Engineer: This site on a Fic/DOC family protein from the Rhizobium/Agrobacterium group mixes nonpolar rings, exposed backbone and charged side chains. A binder has to cover the greasy parts without stranding the polar ones.

The target is: MEQGLPSEALALKFEGYLSIHRHLFQDLYEWAGSLRPYTTSRNPGAPFAAPENIAPWMQKQFEFLQSQEYLRELGLSDFAAALASVANELNAAHPFIDGNGRVLRLWLQIVSEKAGFDLSLDRRHAGDWNEASRIGFLTGNCAPLSALLLANLTRLRH

The starting 84-residue minibinder is: MYPSWVYFIGNLLIIIQFKISPQFTARWTKINAVGMSDEDLEKAYEIIENELDDKFKDSSIDISEFKKKVLEELKKEIEKRKKR

Computed backbone of the complex, before any changes:
């Protein structure tokens, strides 16, 4: 496991999102930190963003996040719902050949910390994560993901 | 290399064939319209409006809600760009 995140990741910009993947996977994949060059699907008939739409869609989500003051100043429940919604849109882009879930979950922890919360997800939540993510991706219903995040968020003191 | 509207149509046919849902199709369209040029976007709309039914004429699939959702999302993006 890598120690410390690249400073770009803490800026909550699209390039920082790519840097998380590079940091985690540079010793495993030559394409670490690179967008996938072909379409992938969650299952037959359910494609993620076409390669040419990944960057524009991701940029749009980061611009939205900035416009919402990075979700700071929200109560716990409102934060969980907003975070789930952003997560769902990043998951629909699915920017990498592999490792998308790990990058997204780490990124969500970074966003949460900067907003004054601790998000505690680990491999014991993988089944619930996969099901909540599936529902959000296929239907737009982020309530299961919001509930999963809410159950695992705590407010940082001060 | 084919224009982006060709790839868009190809993926749309696959989505409809697997009958995931009109709701998913709308979400997919919204995401995959952002990177098309104005020209490709208009072309995709034209092909879907005028030719999609024919592509499914020998199929038992009722594409009416799929077609409606795709056209709605494409139209939203087209109109958004005209205001810029």
């Amino acid at each position: 496991m890598e120690q410390g995140l690249p400073s770009e990741a803490l800026a909550l910009k699209f390039e920082g999102y790519l840097s998380i993947h590079r940091h985690l996977f540079q010793d495993l994949y030559e394409w670490a930190g690179s967008l996938r060059p072909y379409t992938t699907s969650r299952n037959p008939g359910a494609p993620f963003a076409a390669p040419e739409n990944i960057a524009p869609w991701m940029q749009k989500q980061f611009e939205f996040l900035q416009s919402q003051e990075y979700l700071r100043e929200l109560g716990l429940s409102d934060f969980a719902a907003a975070l789930a919604s952003v997560a769902n849109e990043l998951n629909a882009a699915h920017p990498f050949i592999d490792g998308n879930g790990r990058v997204l979950r780490l990124w969500l922890q970074i966003v949460s910390e900067k907003a004054g919360f601790d998000l505690s997800l680990d491999r014991r939540h993988a089944g619930d994560w996969n099901e909540a993510s599936r529902i959000g991706f296929l239907t737009g219903n982020c309530a299961p993901l919001s509930a999963l995040l809410l159950a695992n968020l705590t407010r940082l003191r001060h | 290399m084919y224009p982006s509207w060709v790839y868009f149509i190809g993926n749309l046919l696959i989505i409809i064939q697997f009958k995931i849902s009109p709701q998913f199709t709308a979400r997919w369209t919204k995401i995959n319209a952002v990177g098309m040029s104005d020209e490709d976007l208009e072309k995709a709309y034209e092909i879907i409006e005028n030719e999609l039914d024919d592509k499914f004429k020998d199929s038992s699939i009722d594409i009416s809600e799929f077609k409606k959702k795709v056209l709605e999302e494409l139209k939203k993006e087209i109109e958004k760009r005209k205001k810029r």

Analyst: Every structure here, and every gain, loss or tie, is a computed estimate rather than a measurement. Each trial changes the binder's parent sequence, meaning the best design so far.

Engineer: F24, in the binder's second helix, rests against target A46, P47, F137 and L138. Does F24Y hurt predicted binding?

Analyst: No, it is essentially unchanged, and the parent stays. Tyrosine keeps most of the packing and hydrogen-bonds to the backbone of target P47 and L138. Lost packing at binder I20, W28 and N32 may offset those bonds.

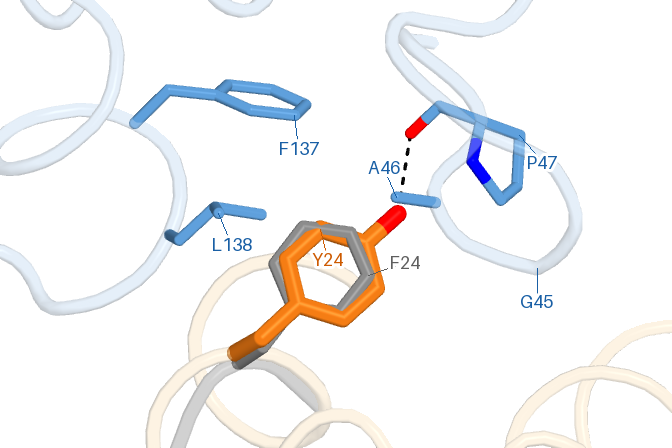
F24Y beside target A46, P47, F137 and L138, with the old side chain gray, the new one orange and the target blue. Only one of the repeated predictions is pictured each time, with dashes for its possible hydrogen bonds; the text goes by what most predictions agree on, which may be fewer bonds.

Engineer: Binder loop residue M36 only grazes target N53. True or false: M36V is predicted to bind less tightly than the parent.

Analyst: False; binding is roughly equal, so M36 stays. Valine makes no lasting contact, and methionine probably contributes little.

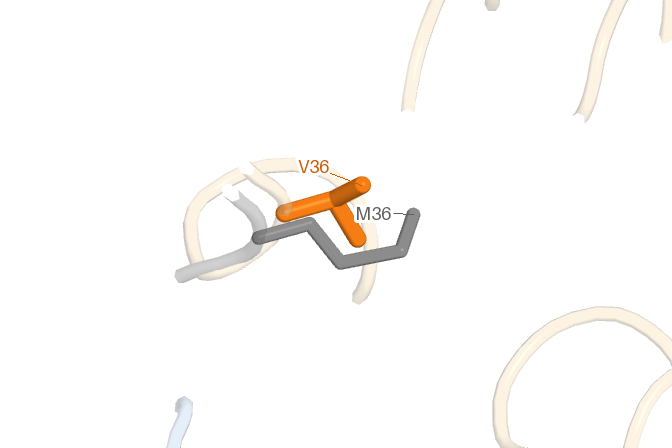
M36V, with no target residue near enough to draw.

Engineer: Binder R27, in helix two, forms a salt bridge with target E89, hydrogen-bonds to F137's backbone and lies against G140. Describe the change in predicted affinity from R27V.

Analyst: It falls sharply, and no reliable bound arrangement emerges. Valine presumably lacks the reach and hydrogen-bond donors that arginine brings.

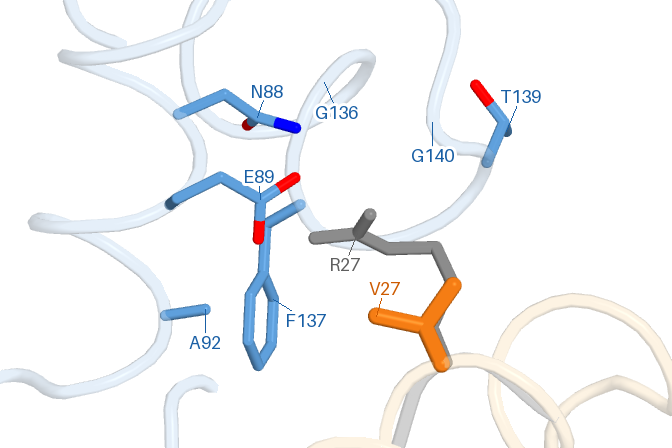
R27V overlaid on the parent's pose, near target E89, F137 and G140.

Engineer: Binder F24 covers its nonpolar patch, while V34, late in helix two, touches target N53, P56 and W57. Would F24D with V34A make predicted binding worse or better?

Analyst: Much worse, with no dependable placement. Burying aspartate's charge is probably costly and alanine covers less surface, but their effects cannot be separated.

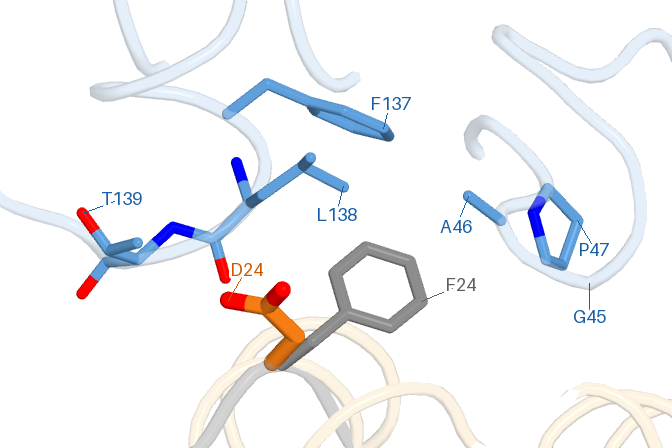
F24D overlaid on the parent's pose, near target P47, F137 and L138.

Engineer: Binder loop residue I20 touches target G45, close to the F24 patch. Does I20L with F24A hurt predicted binding?

Analyst: Yes, severely, and the complex is again uncertain. Removing the ring seems the likelier cause, though I20L is never tested alone.

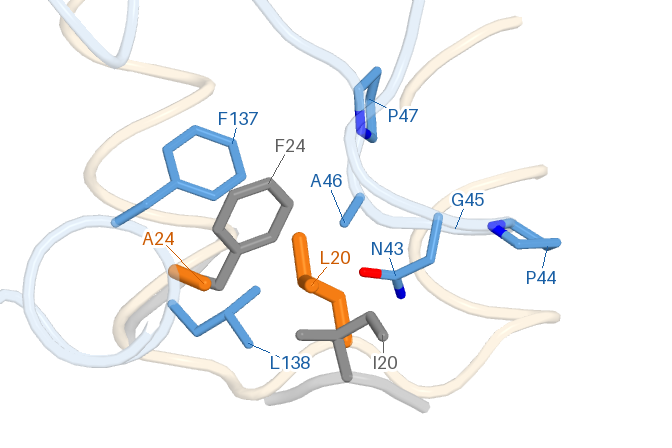
F24A and I20L near target G45, P47, F137 and L138.

Engineer: I14, in the binder's first helix, brushes target G45, and V34 meets target N53, P56 and W57. True or false: I14T with V34P weakens modelled binding.

Analyst: True, by a wide margin. Threonine settles against G45, but proline only skims N53 and leaves P56 and W57. Proline may also distort the helix end, although either change could contribute.

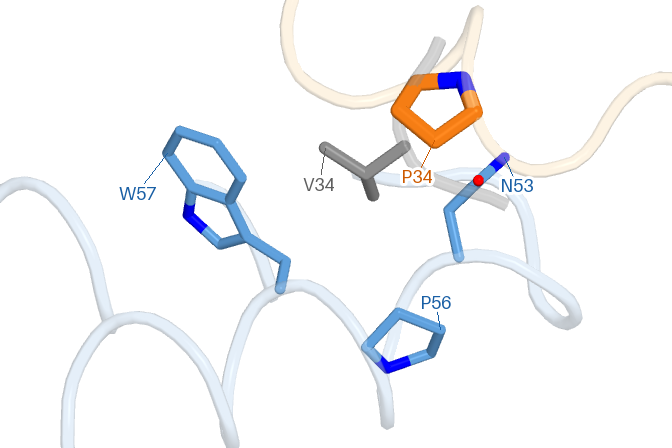
V34P near target N53, P56 and W57.

Engineer: K80, in the binder's fourth helix, sits near target K60, another positive charge. What does K80E do to predicted affinity?

Analyst: It rises, and this becomes the parent sequence. Glutamate forms a salt bridge with K60. Replacing repulsion with attraction apparently outweighs some contacts lost at binder I20, W28 and N32.

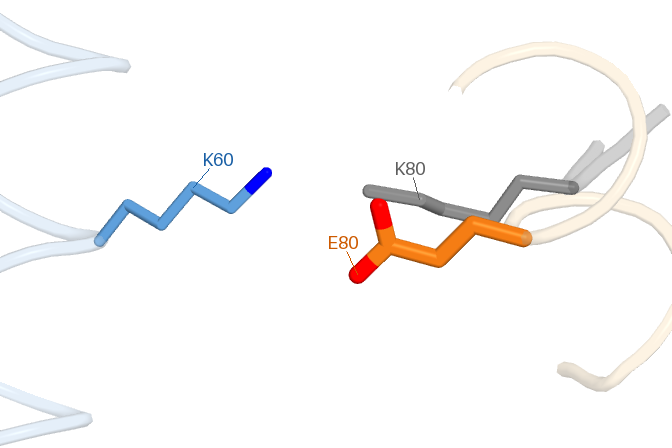
K80E beside target K60.

Engineer: Neither N11 in the binder's first helix nor K19 in the following loop holds a steady target contact. Would N11Q with K19G be worse or better?

Analyst: Better, by prediction, and both carry forward. The longer glutamine reaches target P47, while glycine makes no lasting contact but might ease the turn. Either could be responsible.

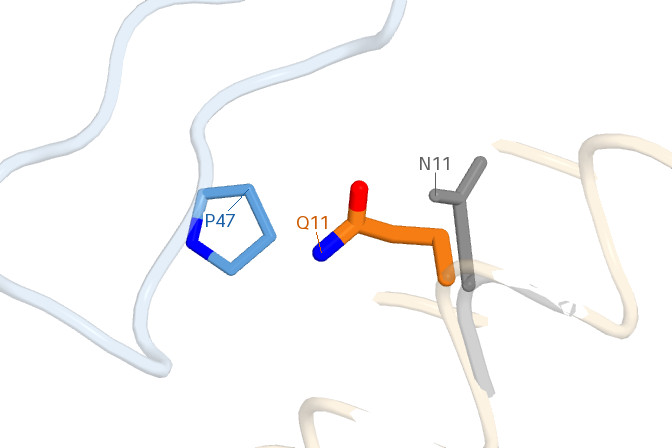
N11Q beside target P47.

Engineer: Binder F18, in helix one, lies against target P44 and G45. Does F18K hurt predicted binding?

Analyst: Yes, it does, so F18 stays. Lysine touches the same residues, so the contacts alone don't explain it. A flexible, charged chain may suit this uncharged loop less than a hydrophobic group does.

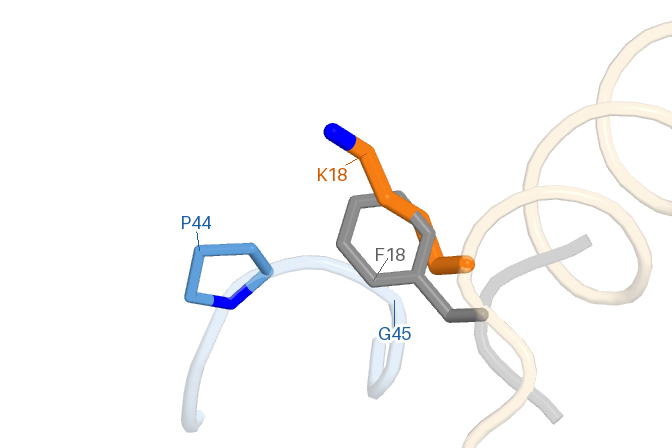
F18K beside target P44 and G45.

Engineer: Binder L13, in helix one, has no persistent target contact. True or false: L13T is expected to bind less tightly.

Analyst: False; it is about equal, and the parent stays. Threonine also remains off the interface, which probably explains the tie.

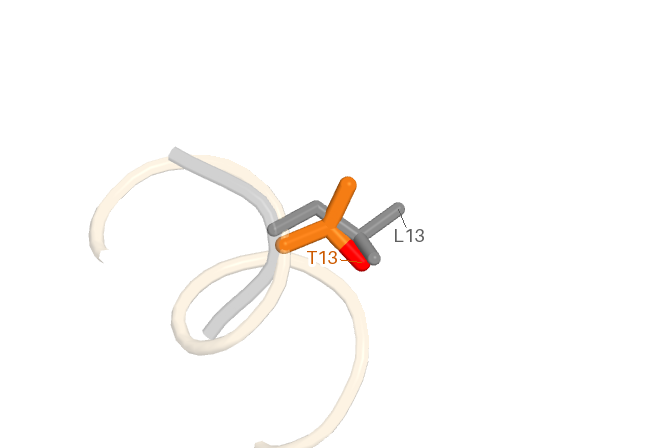
L13T, with no target residue within drawing range.

Engineer: Return to binder F24, against target A46, P47, F137 and L138. Describe the change in predicted affinity from F24N.

Analyst: It drops steeply. Asparagine hydrogen-bonds to F137's backbone and touches L138, but gives up the packing on A46, P47 and F137. Since tyrosine is tolerated, a large ring seems to matter more than an added hydrogen bond.

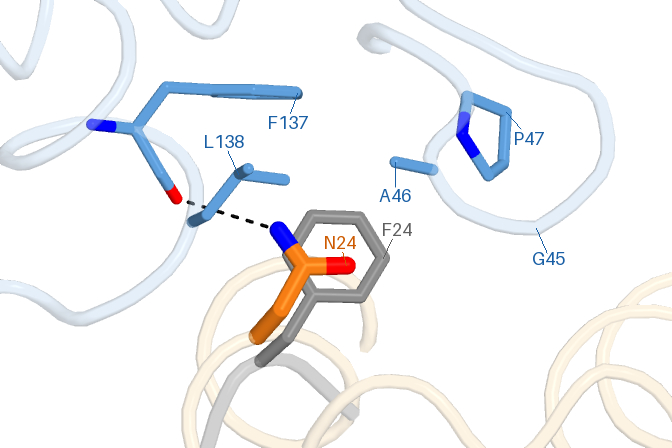
F24N near target A46, P47, F137 and L138.

Engineer: Binder I31, in helix two, nestles against target A49 and W57. Would I31V make predicted binding worse or better?

Analyst: Better, and it joins the parent sequence. Valine keeps both partners, so the contacts offer no explanation. Being one carbon smaller, it may fit more comfortably.

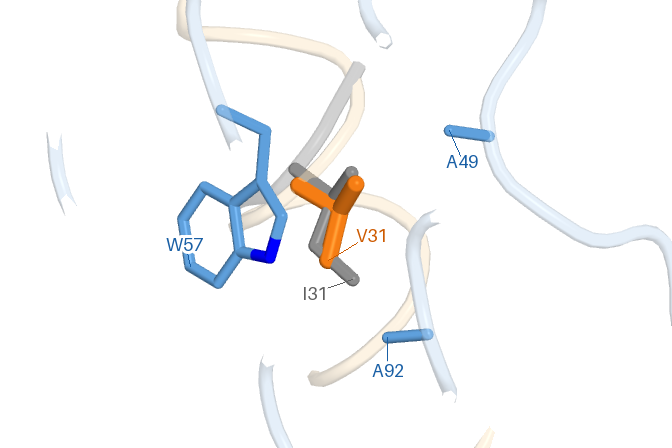
I31V among target A49, W57 and A92.

Engineer: Binder F18 covers target P44 and G45, and V34 covers target N53, P56 and W57. Does F18L with V34Q hurt predicted binding?

Analyst: Yes, badly. Leucine keeps both contacts, while glutamine keeps P56 and W57 but loses N53. A polar amide may suit those rings poorly, though F18L could share the blame.

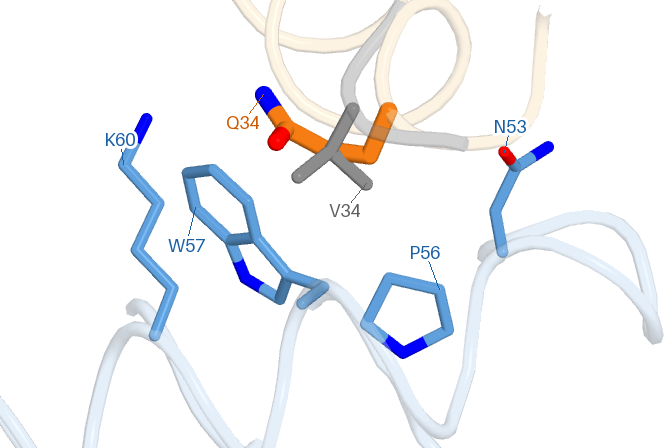
V34Q near target N53, P56, W57 and K60.

Engineer: Take binder F18, on target P44 and G45, and F24, on its nonpolar patch. True or false: F18I with F24Y lowers predicted affinity.

Analyst: False; it is roughly level, and neither is kept. Isoleucine only brushes target G45 and P47, and tyrosine again hydrogen-bonds to P47's backbone. Binder Q11 and W28 lose P47, while E80 regains a salt bridge to target K60 that the parent now lacks. These shifts may cancel.

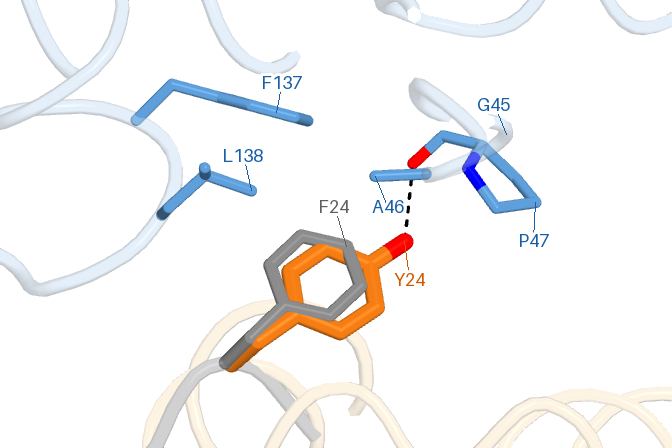
F24Y near target A46, P47, F137 and L138.

Engineer: Binder N32, in helix two, hydrogen-bonds to target A50's backbone and to N53. How does predicted affinity respond to N32G?

Analyst: It falls a long way. Glycine loses those bonds, and binder V34 and G35 also let go of target N53. The asparagine probably secures this whole end of the helix.

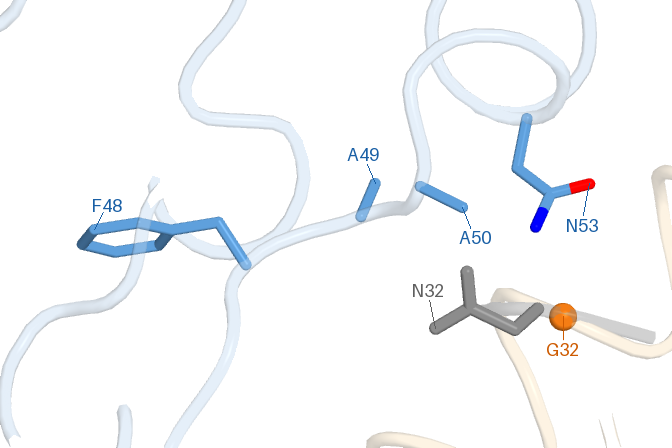
N32G near target A49, A50 and N53.

Engineer: Binder F18 meets target P44 and G45, and V31 meets target A49 and W57. Would F18N with V31I be worse or better?

Analyst: Worse in the prediction, although both keep their partners. V31I undoes an earlier gain, so the polar asparagine's own effect is unclear.

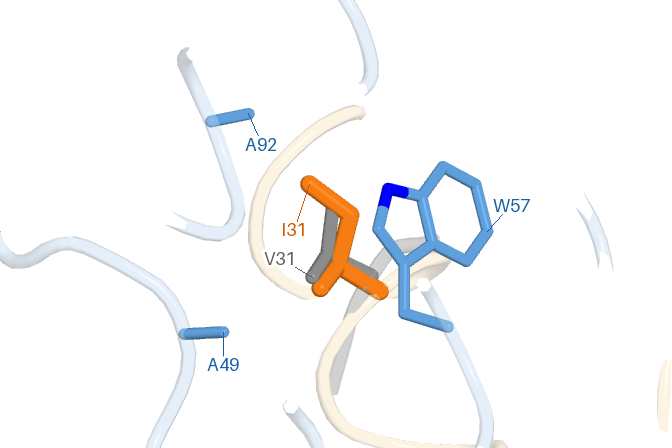
V31I among target A49, W57 and A92.

Engineer: Binder R27 now hydrogen-bonds to target F137's backbone and rests on T139 and G140, while V34 still meets target N53, P56 and W57. Does R27E with V34M hurt predicted binding?

Analyst: Yes, greatly, with no trustworthy bound structure. Glutamate cannot donate that hydrogen bond and may repel target E89. That agrees with R27V, but methionine's share is unknown.

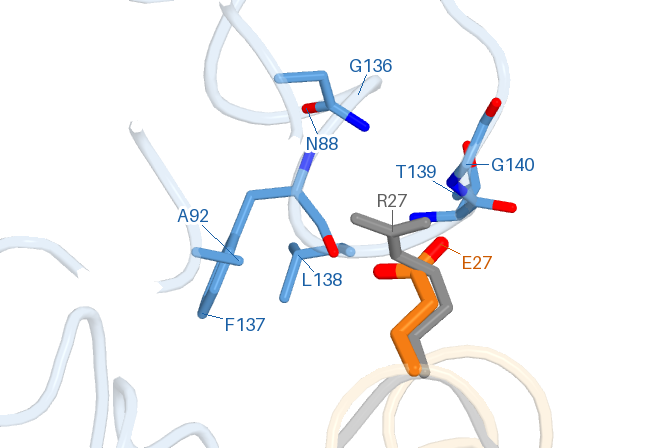
R27E overlaid on the parent's pose, near target F137, T139 and G140.

Engineer: Which design is best overall?

Analyst: The one carrying N11Q, K19G, I31V and K80E. It is predicted to bind far better than the start, with a confidently modelled interface.

Its sequence is: MYPSWVYFIGQLLIIIQFGISPQFTARWTKVNAVGMSDEDLEKAYEIIENELDDKFKDSSIDISEFKKKVLEELKKEIEERKKR

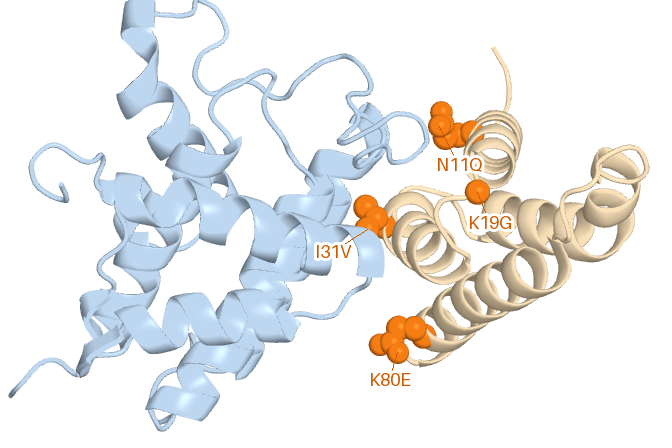
The final complex, with the target pale blue, the binder pale orange and the changed side chains as orange spheres.

Engineer: What does this target want from a binder?

Analyst: The predictions favor a second helix carrying an aromatic ring at 24 against target P47, F137 and L138, arginine at 27 for F137's backbone, and asparagine at 32 for A50 and N53. Beside target W57, they prefer valine to isoleucine at 31. Valine at 34 also looks worth keeping, though it is only ever changed in pairs.

On the binder's first helix, they favor a hydrophobic residue at 18, with Q11 and I15 against target P47. Near target K60 they favor negative charge, although the final model's salt bridge comes from binder E77 rather than E80. They argue against small replacements at 24, 27 or 32, and against lysine at 18 or 80.